Student: The target is a DUF6388 family protein from an unclassified Pseudomonas, possibly just one domain: MYGSNNVSQKALLKFIAQRPWIVQQLKALKVRPVDSRAALDDDQVFHISRLIDDEASAAGMASWELMLILESDSPSDLRELQIKAHQELAEMVDMEWHDYCQLNGLDFK

The starting minibinder is: KKKMKKFVRKLRKQMRRFMKIFRKLKDDDDDDDDDDDDDEDDEEELEEILEEIGEIIIDFGYDFPNGDHILKEFFLKDFYKNLQKNVAKVIA

Folding the sequences together gives this model.
């Protein structure tokens, strides 16, 4: 499991920065305005995460995949982040890497 | 921190149970056409374990509601969907 709190917050803030219309949606829902200098509160995270789910679904990808794309600087960085995230989950569930890859349909070694 | 260790411990327990039965059903499904009665009990147990795993993952969302763990939550939800797909393939 990818465990960097700063990375998760940066991805959420980048998602918002790239999509200016989110500000008006949060305002309409009476959610506190996003301040990039302050941590997002639970209400902000809830609504932003739903928007991430919607966009990922429309693009035919997993929500975590969209989050990693937002965090990555390059295609090779994205692949490295993906591998690390899967390795952390495999360790979390105490599963051999080969078994984990088969279960999830992954082509990593 | 104590909540995370408890979550991991519970998840690992159910994942070990899941993999034991899942491997049994996956191997038998390819080779045997004459001893399938035990498979129905194992299939039902596998579905019950899957439900328990789902409840543990839902509890993660309640126990860690802020954005500090949102990536983990997304990964866990996707992992659960992959488990559901694998169970559906084995049972079908």
């Amino acid at each position: 499991m990818y465990g960097s709190n700063n990375v998760s917050q940066k991805a959420l803030l980048k998602f918002i920065a790239q999509r200016p219309w989110i500000v008006q949606q949060l305002k309409a829902l009476k959610v506190r305005p996003v301040d990039s200098r302050a941590a997002l509160d639970d209400d902000q995270v809830f609504h932003i995460s739903r928007l991430i789910d919607d966009e990922a679904s429309a693009a035919g990808m997993a929500s975590w995949e969209l989050m990693l794309i937002l965090e990555s600087d390059s295609p090779s960085d994205l692949r490295e982040l993906q591998i690390k995230a899967h390795q952390e989950l495999a360790e979390m569930v105490d599963m051999e890497w080969h078994d984990y890859c088969q279960l999830n349909g992954l082509d990593f070694k | 921190k104590k909540k995370m260790k408890k979550f991991v411990r519970k998840l690992r327990k159910q994942m070990r149970r899941f993999m034991k039965i899942f491997r049994k059903l996956k191997d038998d499904d390819d080779d045997d056409d004459d001893d399938d009665d035990d498979d129905e009990d194992d299939e039902e147990e596998l579905e019950e374990i899957l439900e328990e795993i789902g409840e543990i993952i839902i509890d993660f969302g309640y126990d860690f509601p802020n954005g500090d763990h949102i990536l983990k939550e997304f990964f866990l939800k996707d992992f659960y969907k992959n488990l559901q797909k694998n169970v559906a393939k084995v049972i079908a």

Where do they meet?

Tutor: Binder helix 3 lies along a largely nonpolar surface that includes the target's Leu12, Trp64, Met67 and Leu89, while helix 1 covers the target's Met92, Val93 and Met95. All structures and binding effects here are computational predictions, with no experimental measurements behind them.

Student: What happens with glutamine in place of the binder's Asp68, methionine in place of Ile70, glycine in place of Leu71 and aspartate in place of Asn86?

Tutor: Predicted binding is reduced. Glycine loses Leu71's packing against the target's Trp64, Met67 and Leu68. Met70 keeps target Ser49 but leaves Leu12, and Asp86 loses a hydrogen bond to the backbone of target Leu103. Lost packing is a plausible cause, though no change is isolated.

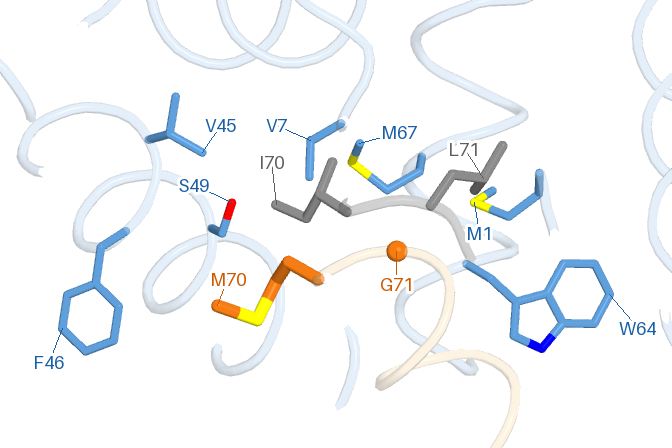
Glycine in place of Leu71 and methionine in place of Ile70 near target Ser49, Trp64 and Met67, with old side chains gray, new ones orange and target residues blue. The close-ups each come from a single predicted structure, whose polar contacts are dashed; the text goes by what most predictions agree on, which may be fewer bonds.

Student: And leucine in place of Arg12, leucine in place of Gly67, serine in place of Phe75 and tyrosine in place of Asp78?

Tutor: This mutant scores far below the starting design and has no reliable predicted placement. Originally, Arg12 hydrogen-bonds to the backbone of target Glu91 and Met92, while Phe75 and Asp78 both engage target Trp64. Any of these could matter.

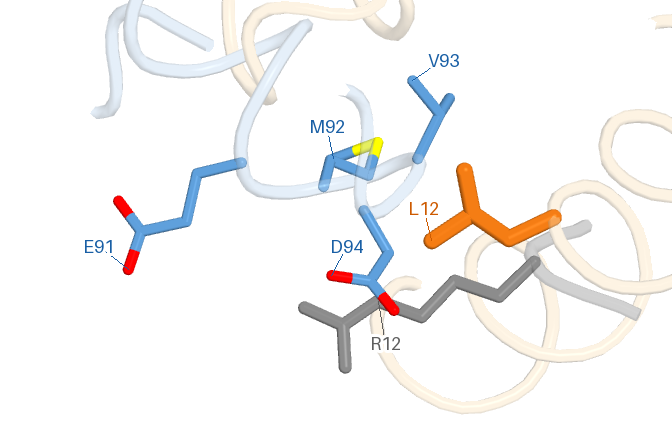
Leucine in place of Arg12, overlaid on the earlier pose, beside target Glu91, Met92, Val93 and Asp94.

Student: What about lysine in place of Phe18?

Tutor: Predicted binding is essentially unchanged. Phe18 only grazes target Leu103, and lysine makes no lasting contact. Nearby contacts shift both ways, and the starting design stays.

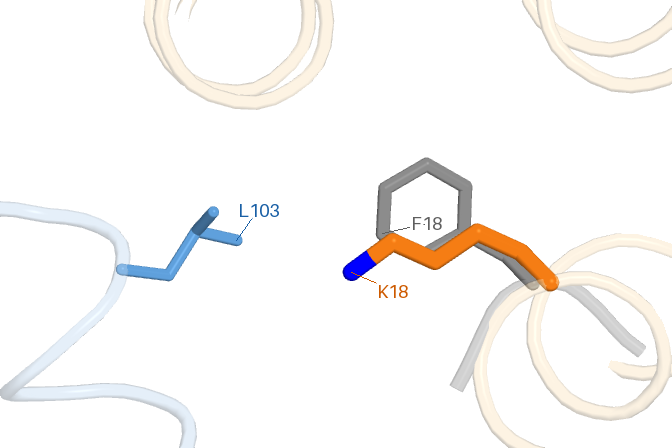
Lysine in place of Phe18, with target Leu103.

Student: Leucine in place of Ile70?

Tutor: That is predicted to improve binding, giving a new best design so far. The side chain still meets target Leu12 and Ser49 but trades Ser8 for Met67, and binder Asp68 gains a hydrogen bond to target Gln9. Leucine branches farther from the backbone, which may fit this nonpolar patch better.

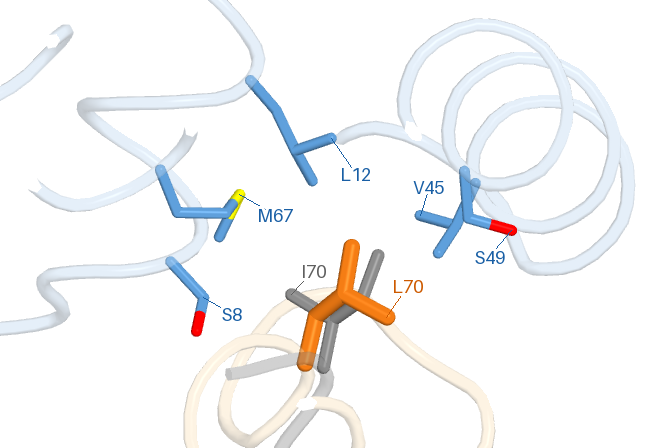
Leucine in place of Ile70 among target Ser8, Leu12, Ser49 and Met67.

Student: Building on that, phenylalanine in place of Leu71?

Tutor: Predicted affinity increases, so Phe71 is carried forward too. The ring retains leucine's packing on target Val7, Trp64, Met67 and Leu68 and also reaches Ala85. It probably fills this hydrophobic space more completely.

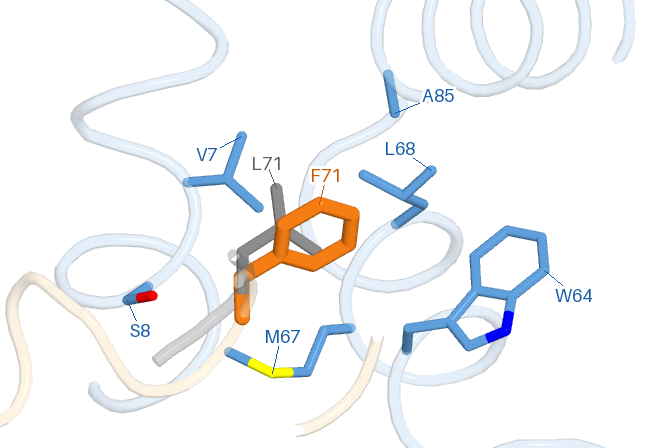
Phenylalanine in place of Leu71 among target Val7, Trp64, Met67, Leu68 and Ala85.

Student: How about tryptophan in place of Phe7, alanine in place of Met19, isoleucine in place of Phe71 and tyrosine in place of Phe75?

Tutor: This is expected to be a much weaker binder than the best design so far. Trp7 still touches target Met92, but Ala19 gives up target Met95, Asp99 and Leu103. Ile71 loses target Trp64, Leu68 and Ala85, and Tyr75 loses target His86 and Leu89. Packing thins along both helices, so the blame cannot be assigned.

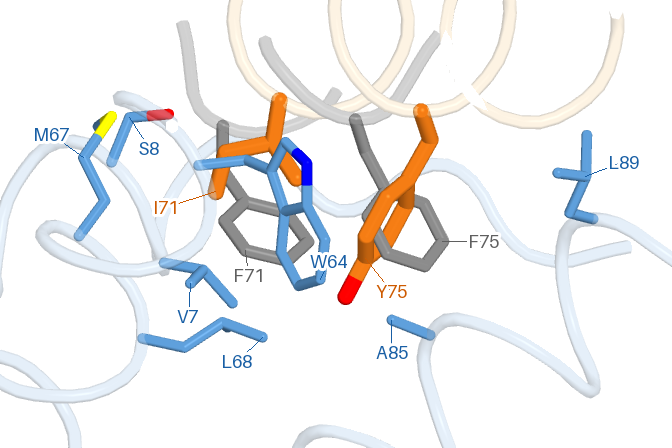
Isoleucine in place of Phe71 and tyrosine in place of Phe75 near target Trp64, Met67, Ala85 and Leu89.

Student: Glutamine in place of Leu70?

Tutor: Predicted affinity decreases sharply. Leucine nestles against target Leu12, Ser49 and Met67, whereas glutamine only skims the surface. The backbones of binder residues 70 and 71 also lose their hydrogen bonds to target Ser8. A polar amide seems poorly suited to this greasy patch.

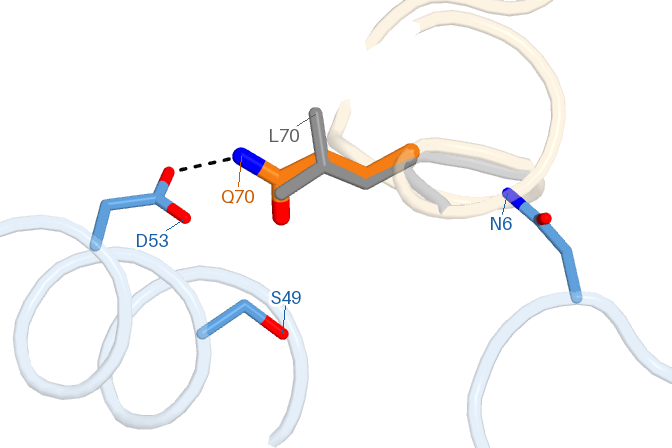
Glutamine in place of Leu70, with the old binder overlaid on the new pose, near target Asn6, Ser49 and Asp53.

Student: Valine in place of Gly67?

Tutor: It scores about level with the best design so far, so glycine stays. Valine keeps the backbone hydrogen bond to target Ser8 and adds packing on Ser8, Gln9 and Val45. Binder Phe71 loses target Val7, perhaps offsetting the gain.

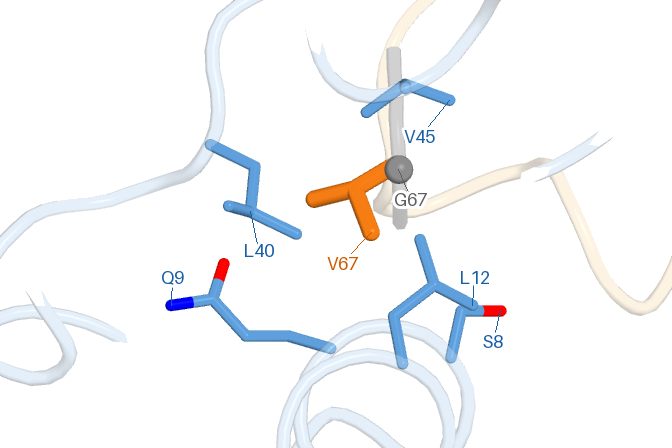
Valine in place of Gly67 beside target Ser8, Gln9 and Val45.

Student: Arginine in place of Lys77?

Tutor: Predicted binding hardly moves, and the change is not kept. Lysine has no persistent partner, while arginine forms a salt bridge with target Asp53. Exposed charge pairs often add little, because water competes for both partners.

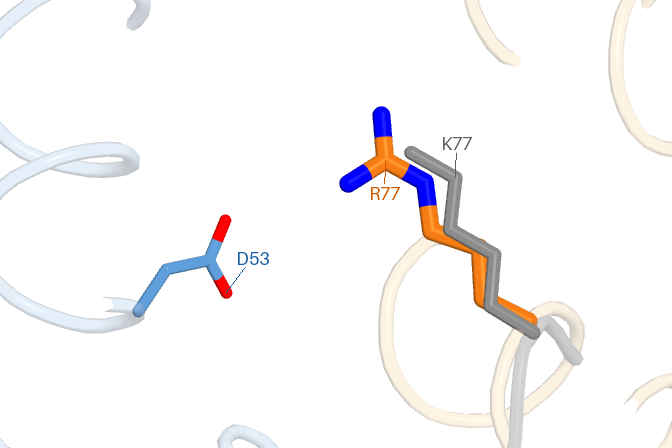
Arginine in place of Lys77, with target Asp53.

Student: What of proline in place of Arg12, proline in place of Arg23, asparagine in place of Leu70 and valine in place of Asn86?

Tutor: These are predicted to impair binding severely, leaving no trustworthy pose. They remove side chains that hydrogen-bond to the target's backbone, pair with its Asp99 and pack on its Leu12. Prolines may also disrupt helix 1, but the effects cannot be separated.

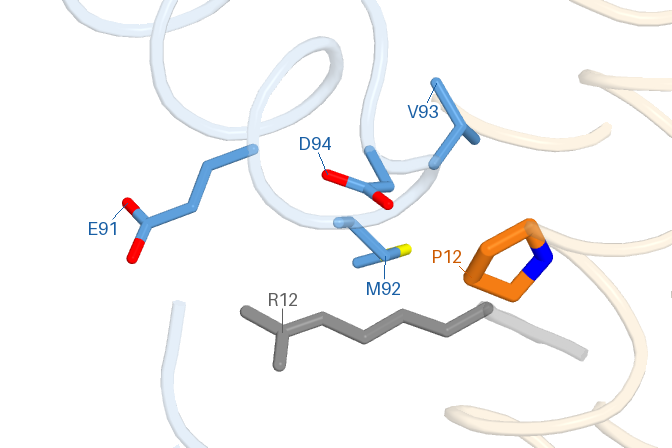
Proline in place of Arg12 near target Glu91, Met92, Val93 and Asp94.

Student: Lysine in place of Arg23?

Tutor: Predicted affinity holds steady. Either positive side chain makes the salt bridge with target Asp99, and arginine remains.

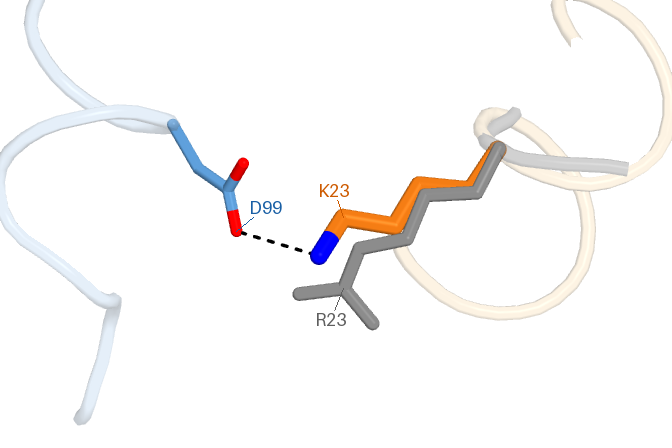
Lysine in place of Arg23, with target Asp99.

Student: Asparagine in place of Asp31?

Tutor: There is no real difference in predicted binding. Neither residue engages the target from this binder loop, and aspartate stays.

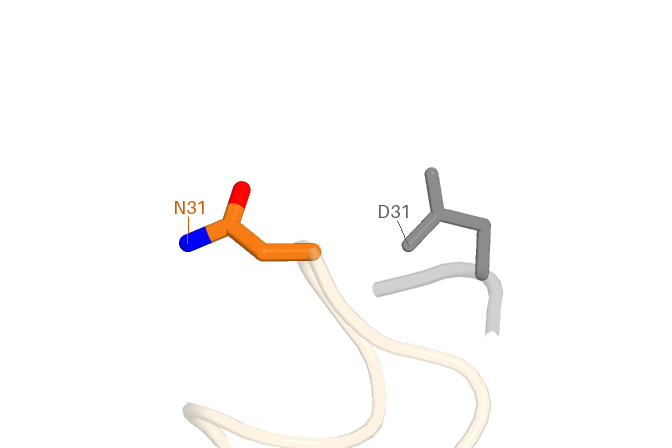
Asparagine in place of Asp31, with the old binder overlaid on the new pose and no target residue close enough to draw.

Student: Tyrosine in place of Arg16?

Tutor: Predicted binding is again unchanged, so it is not adopted. Arginine merely brushes target Asp94 and tyrosine finds no stable partner, so little seems at stake.

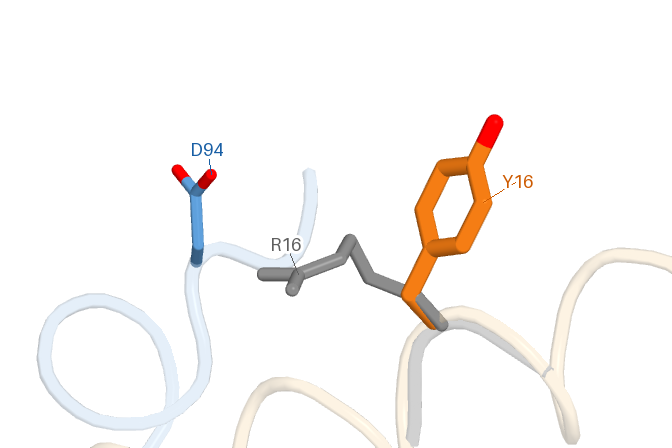
Tyrosine in place of Arg16, with target Asp94.

Student: Tyrosine in place of Met19?

Tutor: The mutant scores about the same, and methionine stays. Tyrosine keeps packing on target Met95 and Asp99 and adds a hydrogen bond to Asp99, but loses Leu103. Binder Arg23 also loses its salt bridge to Asp99, so gains and losses may cancel.

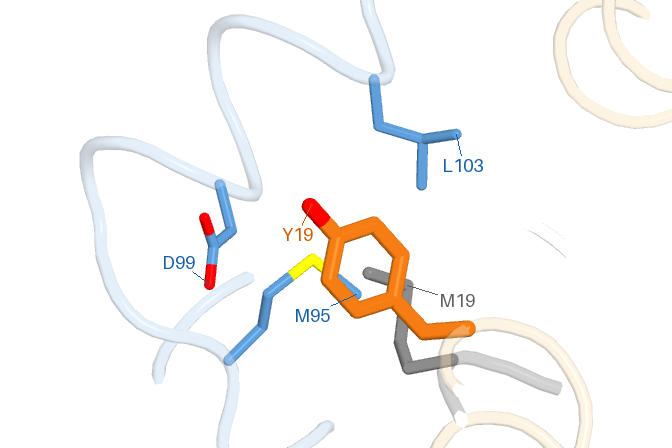
Tyrosine in place of Met19 beside target Met95, Asp99 and Leu103.

Student: Serine in place of Leu70?

Tutor: Predicted binding is greatly reduced. Serine loses the packing on target Leu12, Ser49 and Met67, and neighboring Phe71 loses target Ser8 and Ala85. Since both small serine and longer glutamine fare badly, nonpolar bulk appears to be what counts here.

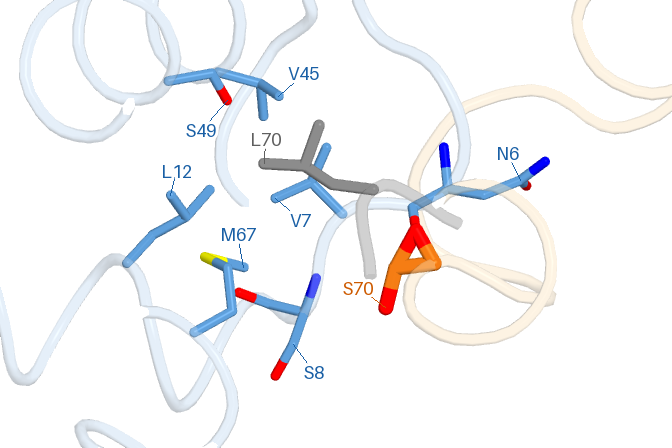
Serine in place of Leu70 near target Val7, Leu12, Ser49 and Met67.

Student: And serine in place of Asn66, glutamate in place of Asp68, leucine in place of Lys72 and methionine in place of Phe75?

Tutor: This mutant is expected to be a stronger binder and becomes the best design so far. Leu72 packs on target Met92, where lysine has no steady hold. Met75 keeps target Trp64, Ala85 and Leu89 but not His86, and binder Asp78 gains target Ala62. Ser66 and Glu68 stay marginal, like their predecessors. The added hydrophobic packing may help, but no change is tested alone.

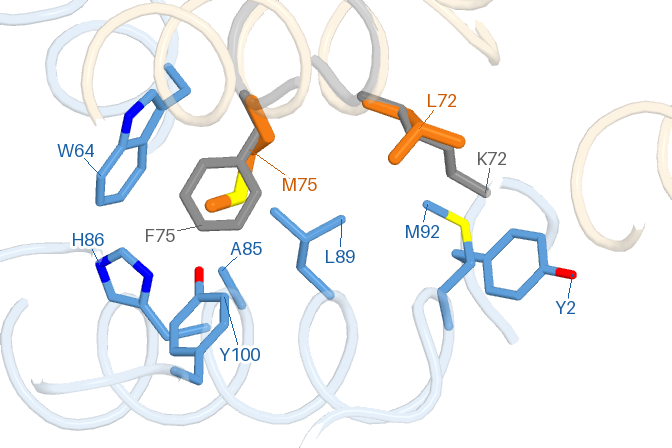
Methionine in place of Phe75 and leucine in place of Lys72 near target Trp64, Ala85, Leu89 and Met92.

Student: Which design is best overall?

Tutor: That one, carrying Ser66, Glu68, Leu70, Phe71, Leu72 and Met75. Its predicted binding is far better than the starting design's, and its interface is modelled with confidence. Its sequence is: KKKMKKFVRKLRKQMRRFMKIFRKLKDDDDDDDDDDDDDEDDEEELEEILEEIGEIIIDFGYDFPSGEHLFLEFMLKDFYKNLQKNVAKVIA

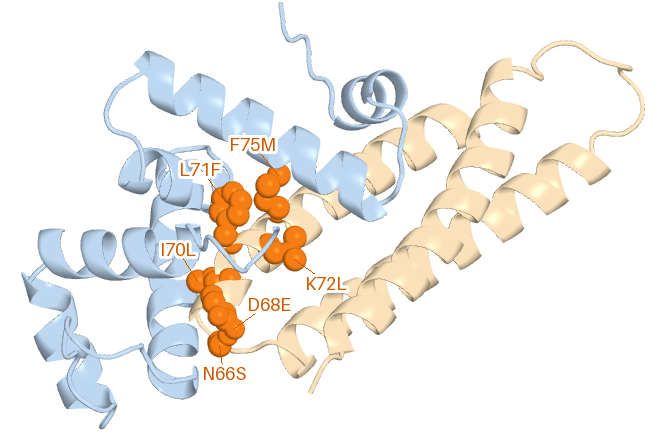
The final complex, target pale blue and binder pale orange, with side chains that differ from the start as orange spheres.

Student: So what does this target want from a binder?

Tutor: The predictions favor a hydrophobic face on helix 3. The clearest preferences are leucine at binder position 70, against target Leu12 and Ser49, and phenylalanine at 71, against target Trp64, Met67 and Ala85. Phe74, Met75 and Phe79 extend that face, and nonpolar helix 1 residues such as Leu11, Met15 and Met19 cover target Val93 and Met95.

Around this core, the best model has hydrogen bonds from binder Arg12 and Asn86 to the target's backbone, from Asp78 to target Trp64 and from Asn82 to target Asn104, though none is tested separately. Either arginine or lysine at 23 pairs with target Asp99.

Extra contacts from binder positions 67 and 77 bring no predicted gain. Above all, the predictions argue against polar side chains at 70 and, less directly, against shrinking 71 or putting proline in helix 1.